Engineer: The target is a bacterial GIY-YIG domain-containing protein: MTAMSMPSCDELSAIDDIYHSYNERRRSSRNVAGIRKDSDHHNVYVVYLRNPKKDGRAGYYVGMTGLSPERRFENHKNGVKAARVVKRCGERLVPKLYAHLNPMPYAKAKEMEVFLADSLRKRGYVVYGGH

The starting design is an 82-residue minibinder: SIAAALRGLFQRAAGVIERFRQKGAPEEYLAESVRLHDKGTAILSVIEANGPDPDLEDQAFDTLKDLIDLLKEIAEEPLANQ

How does it sit?

Analyst: All structures and binding effects here are computed predictions; none is a laboratory measurement. Binder helix 3 supplies most of the interface. Its Phe61, Leu64 and Ile68 gather around target Tyr19, its early acidic residues pair with target Arg26, Arg30 and Arg36, and its far end reaches target Tyr106. Helix 1 rests against target Ile15 and Tyr22, while helix 2 meets target loops at His41 and Leu67.

Engineer: What does the mutation Asp58Glu do?

Analyst: Predicted binding is essentially unchanged, so the starting design remains the working design. The aspartate in helix 3 forms salt bridges with target Arg26 and Arg30. The longer glutamate bridges Arg30 and Arg36, while binder Glu57 loses its bridge to Arg30, suggesting that charge pairs are merely reshuffled.

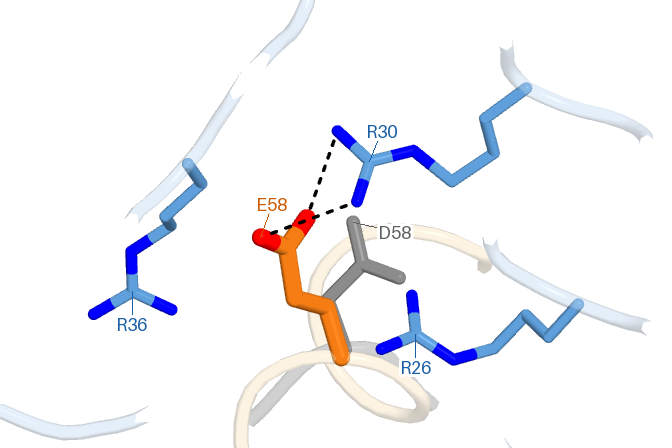
Asp58Glu, with the old side chain gray, the new one orange, and target Arg26, Arg30 and Arg36 blue. Here and below, any dashes link polar atoms that lie close in one sampled model; the text follows the consensus of the predictions, so the two can differ.

Engineer: And Glu77Arg?

Analyst: It is expected to enhance affinity, and it joins the working design. In the loop after helix 3, glutamate only grazed target Thr2. Arginine lies against target Met64, forms a salt bridge with Glu113 and hydrogen bonds to the backbone of His131. A long, positive side chain appears to engage partners that the acid could not use.

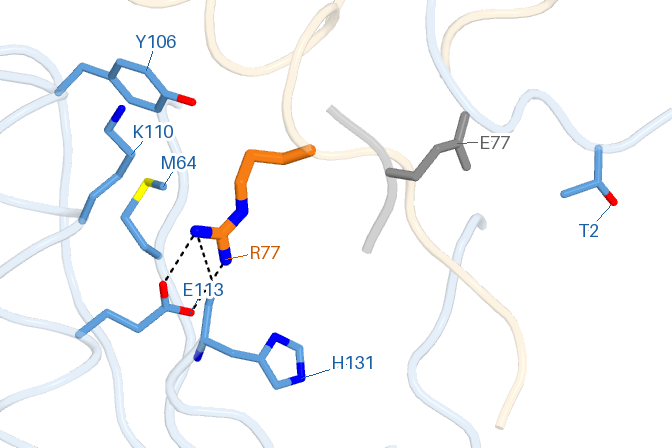
Glu77Arg with target Met64, Glu113 and His131 among the surrounding residues.

Engineer: What about Phe20Ser?

Analyst: Predicted affinity stays about level, and the mutation is not kept. The ring in helix 1 touched target Met6, whereas serine has no lasting partner. That hydrophobic contact seems to contribute little.

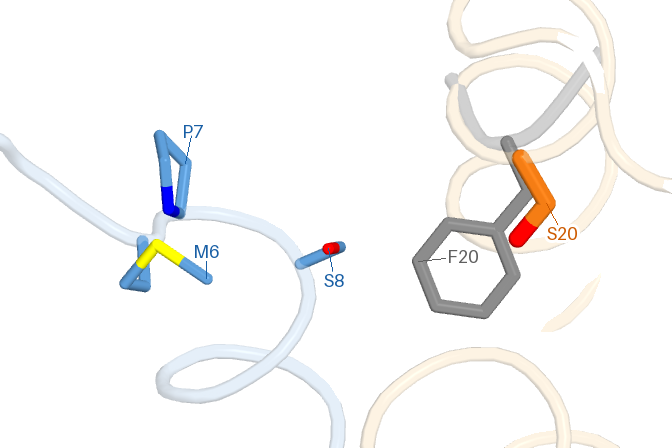
Phe20Ser beside target Met6, Pro7 and Ser8.

Engineer: How does Glu28Asp + Glu76His fare?

Analyst: Predicted binding is much weaker. Glu76 in helix 3 had a hydrogen bond to target Tyr106 and a salt bridge with Lys110; histidine loses both and only brushes Cys9. In helix 2, shortening Glu28 removes a hydrogen bond to target Asn75. Losing the charge pair is a plausible cause, though this trial cannot separate the mutations.

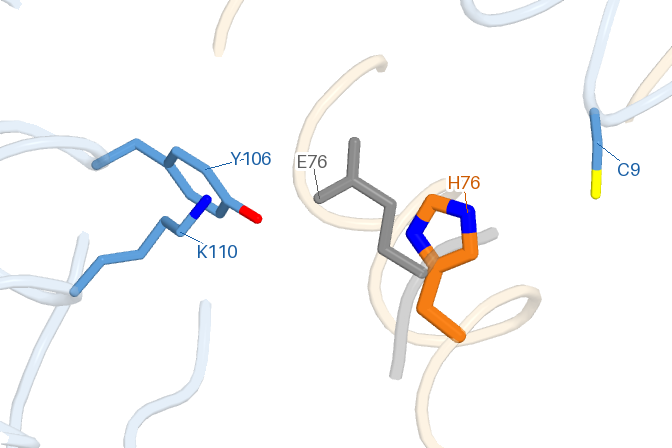
Glu76His with target Cys9, Tyr106 and Lys110.

Engineer: What happens with Lys72Leu?

Analyst: It is predicted to destabilize the complex. This helix 3 lysine lay against target Leu12 and Tyr106 and formed a salt bridge with Asp16. Leucine touches Ile15 and Tyr106 but cannot pair with an acid, and the binder shifts. Hydrophobic contact apparently does not make up for the charge.

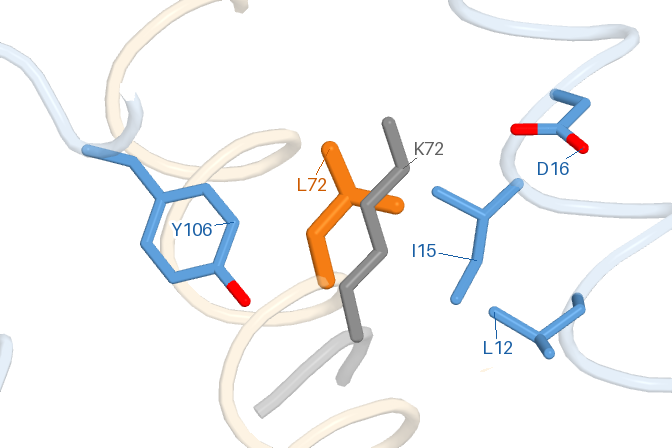
Lys72Leu among target Leu12, Ile15, Asp16 and Tyr106.

Engineer: And Arg19Val + Asp66Lys?

Analyst: The pair is expected to reduce affinity sharply. Position 19 in helix 1 hardly reaches the target with either side chain. Asp66 in helix 3 hydrogen bonded to target Ser39 and leaned on His41, while lysine finds no stable contact and the binder moves. The charge reversal is the likelier cause, although it is not tested alone.

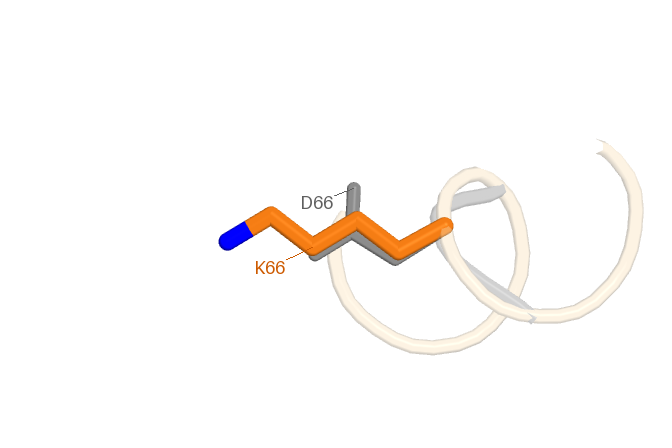
Asp66Lys, with the old binder overlaid on the new pose.

Engineer: What does Pro54Asp do?

Analyst: It is predicted to impair binding severely. Proline at the start of helix 3 only skimmed target Arg30, and aspartate makes fuller contact with it. Farther along, binder Asp69 loses a hydrogen bond to the backbone of target Tyr106, while binder Glu73 gains one to Thr65. These contacts do not explain so large a loss.

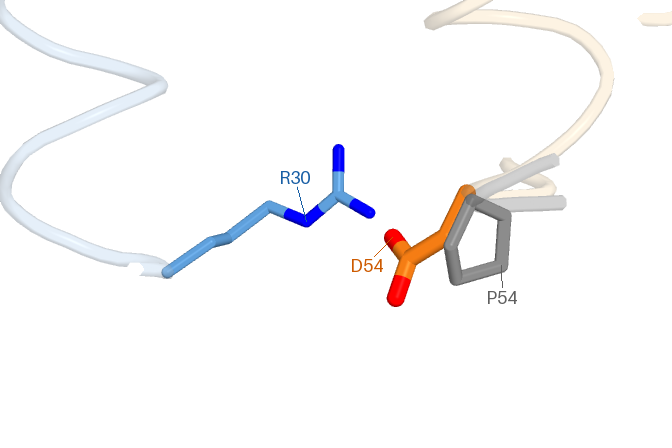
Pro54Asp next to target Arg30.

Engineer: How about Glu28Asp + Asp69Asn?

Analyst: Predicted binding is weaker. Binder position 28 trades its hydrogen bond to target Asn75 for a salt bridge with Arg71. In helix 3, Asn69 stays against target Tyr106 but loses the aspartate's hydrogen bonds to Ser39 and the Tyr106 backbone. The amide may be a poorer acceptor here than the carboxylate, but either mutation could contribute.

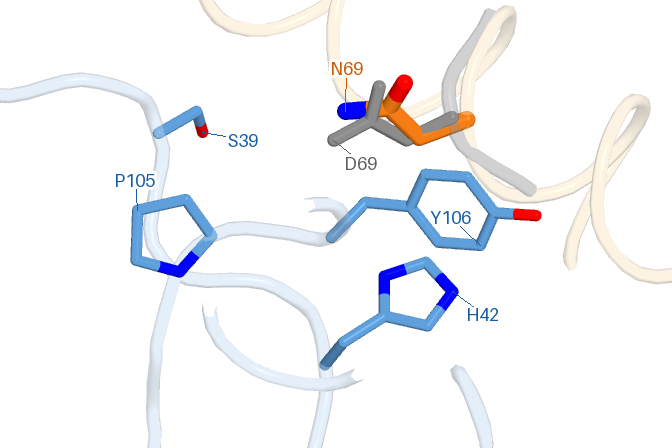
Asp69Asn with target Ser39, His42, Pro105 and Tyr106.

Engineer: What comes of Phe20Val + Glu32Gly?

Analyst: They are predicted to destabilize the complex greatly. Valine gives up the contact with target Met6. Glycine removes Glu32's hydrogen bond to target His41 and its contact with Leu67, and the binder repositions. Since serine was tolerated at position 20, suspicion falls on Glu32Gly, which could also loosen helix 2 by making its backbone more flexible.

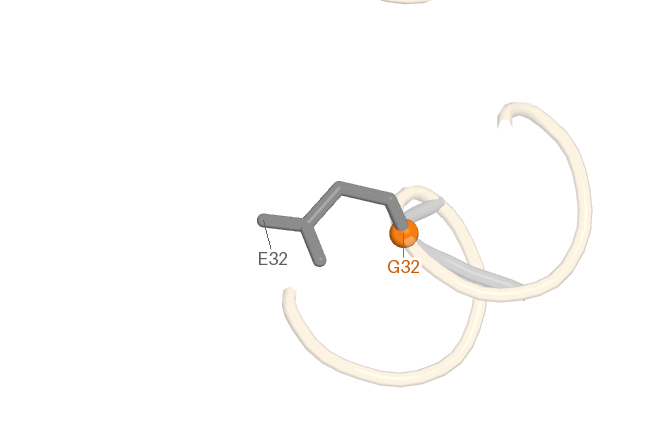
Glu32Gly, with the earlier binder superimposed on the new pose.

Engineer: And Lys65Glu?

Analyst: A large drop in affinity is predicted. Lysine in helix 3 lay along target Tyr19 and Ser39. Glutamate instead hydrogen bonds to Tyr22 and pairs with Arg36, and the binder shifts, its Leu9 leaving target Ile15 for Ser21 and Tyr22. The new bonds look attractive locally but may come at the expense of the overall fit.

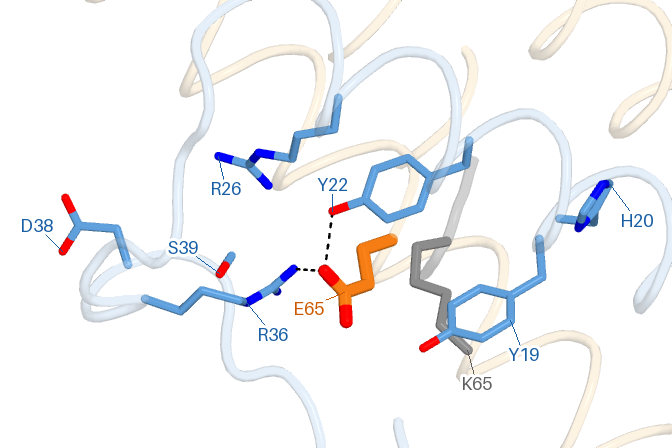
Lys65Glu with nearby target residues including Tyr19, Tyr22, Arg36 and Ser39.

Engineer: What about Glu28Asp + Ala75Glu?

Analyst: Predicted binding is stronger, and both enter the working design. Ala75 in helix 3 had only glancing contacts, whereas glutamate rests against target Cys9 and hydrogen bonds to its backbone. Cys9 is near the start of a helix, where exposed backbone amides often welcome an acid. Binder Asp28 touches target Arg71 in place of the bond to Asn75. The new backbone bond may drive the gain, but neither mutation is tested alone.

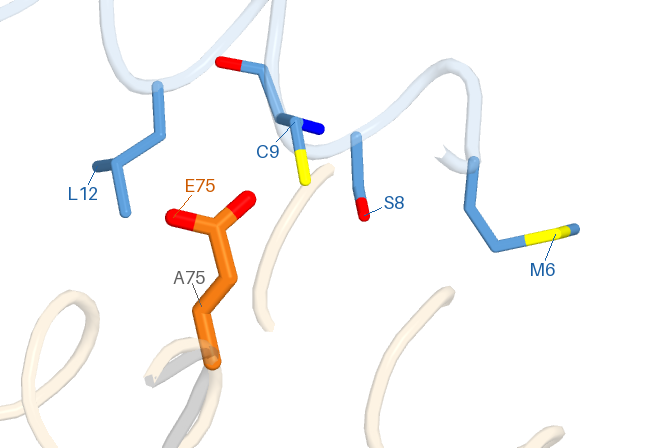
Ala75Glu with target Met6, Ser8, Cys9 and Leu12.

Engineer: How does Tyr29Phe + Glu73Asn turn out?

Analyst: This combination is predicted to impair binding heavily. Tyr29 in helix 2 hydrogen bonded to target Thr65 and touched Leu67. Glu73 in helix 3 hydrogen bonded to target His42 and the Gly66 backbone. Neither replacement holds a contact, and the binder moves. Phenylalanine lacks the hydroxyl and asparagine is shorter and neutral, so together they probably dismantle a polar anchor.

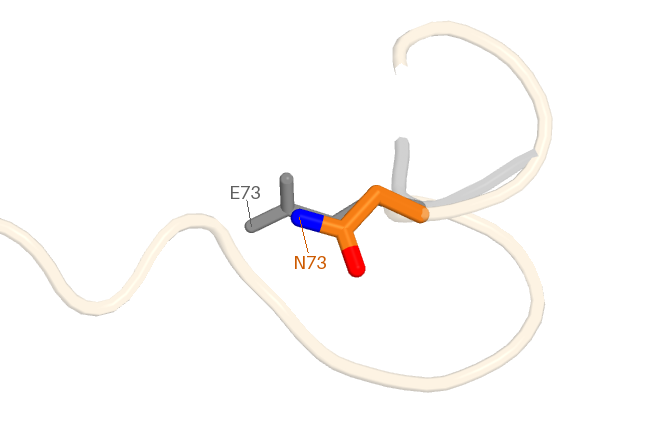
Glu73Asn, with the old binder aligned to the new pose.

Engineer: What does Glu57Ala do?

Analyst: Expected affinity hardly changes, so the working design keeps glutamate. Alanine gives up a salt bridge from helix 3 to target Arg30. Binder Asp58 also pairs with that arginine, which may make Glu57 dispensable.

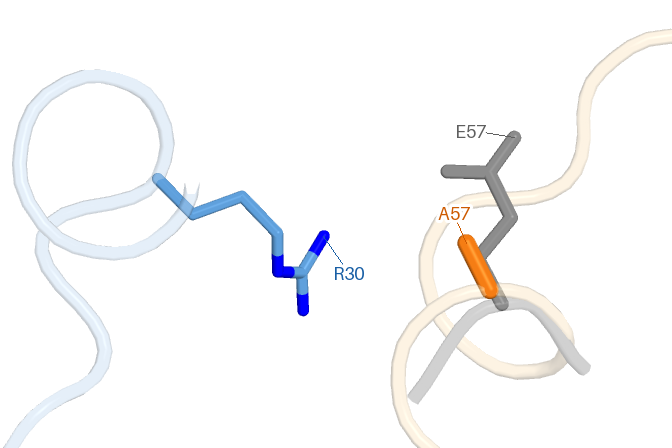
Glu57Ala beside target Arg30.

Engineer: And Phe61Gln?

Analyst: Predicted binding is about the same, and phenylalanine stays. Its ring on helix 3 nestled among target Tyr19, Tyr22, Asn23 and Arg26. Glutamine still touches Tyr19 and hydrogen bonds to Asn23 and Arg26. On this partly polar surface, hydrogen bonds seem able to offset lost aromatic packing.

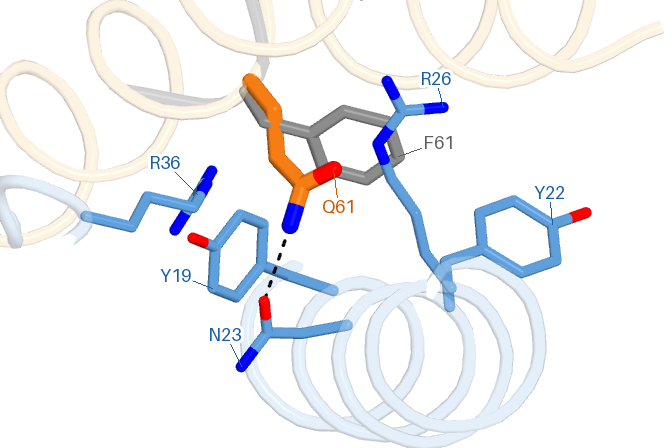
Phe61Gln with target Tyr19, Tyr22, Asn23, Arg26 and Arg36.

Engineer: What happens with Ala13Tyr + Lys72Ile?

Analyst: They are expected to reduce affinity substantially. In helix 1, alanine lightly touched target Ile15, and the bulkier tyrosine meets Glu11. Binder Ile72 retains contact with target Tyr106 but loses the salt bridge to Asp16, and the binder is displaced. This echoes Lys72Leu and supports a role for the charge, though the tyrosine may add to the damage.

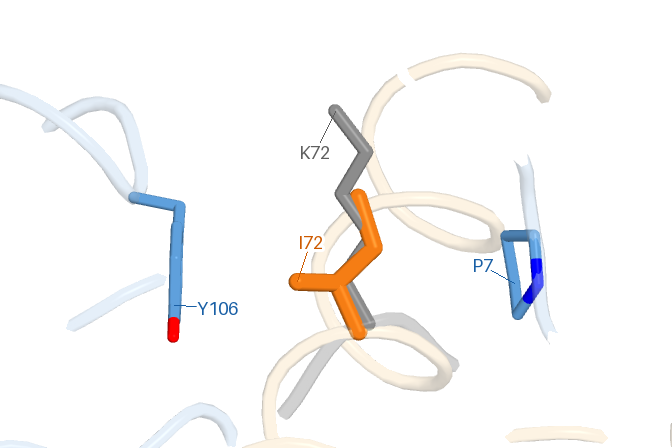
Lys72Ile with target Pro7 and Tyr106, the old binder overlaid on the new pose.

Engineer: How about Lys65Val + Asp69Ile?

Analyst: Predicted binding is far weaker. Lys65 contacted target Tyr19 and Ser39, and Asp69 hydrogen bonded to the backbone of target Tyr106. The mutant cannot be placed reliably, so its contacts are unknown. Both replacements are nonpolar and branch close to the backbone, which could cost polar interactions and unsettle helix 3.

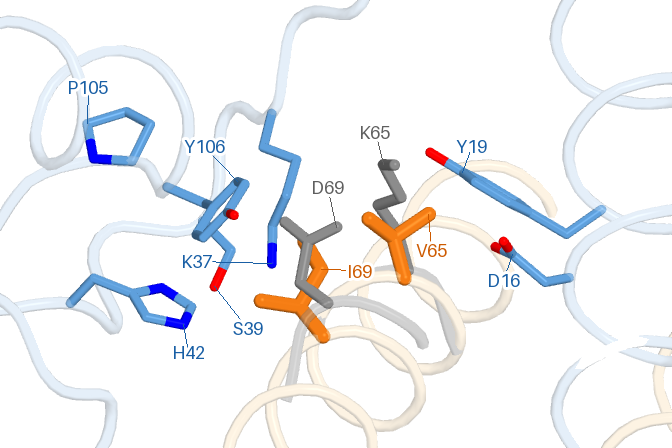
Lys65Val + Asp69Ile with target residues including Tyr19, Ser39 and Tyr106.

Engineer: Which design comes out best overall?

Analyst: The one carrying Glu28Asp + Ala75Glu + Glu77Arg. Its predicted binding is much stronger than the starting design's, and its interface is modelled with confidence. Its sequence is: SIAAALRGLFQRAAGVIERFRQKGAPEDYLAESVRLHDKGTAILSVIEANGPDPDLEDQAFDTLKDLIDLLKEIEERPLANQ

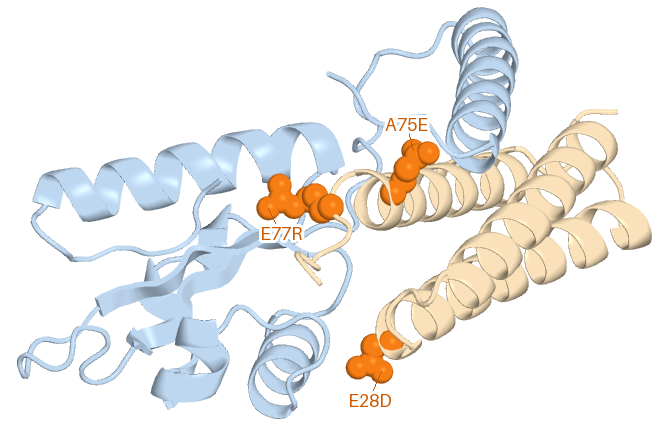
The final complex, with the target pale blue, the binder pale orange, and the side chains of Glu28Asp + Ala75Glu + Glu77Arg as orange spheres.

Engineer: What does this target want from a binder?

Analyst: The predictions favor a hydrophobic center surrounded by well-placed polar groups. Binder Leu9, Leu64 and Ile68 cover the patch around target Ile15 and Tyr19, though no trial varies them. The clearest preferences are arginine at binder position 77 for target Glu113, lysine at 72 for target Asp16, lysine over glutamate at 65, and proline over aspartate at 54.

Less directly, paired mutations favor glutamate at binder position 75 alongside aspartate at 28, acids at 32, 66, 69, 73 and 76, and tyrosine at 29, all except Asp28 making hydrogen bonds to the target. There is room for serine at 20, alanine at 57 or glutamine at 61. The predictions argue against reversing or removing charges along the middle and end of helix 3, and against gaining a local contact at the price of moving the whole binder.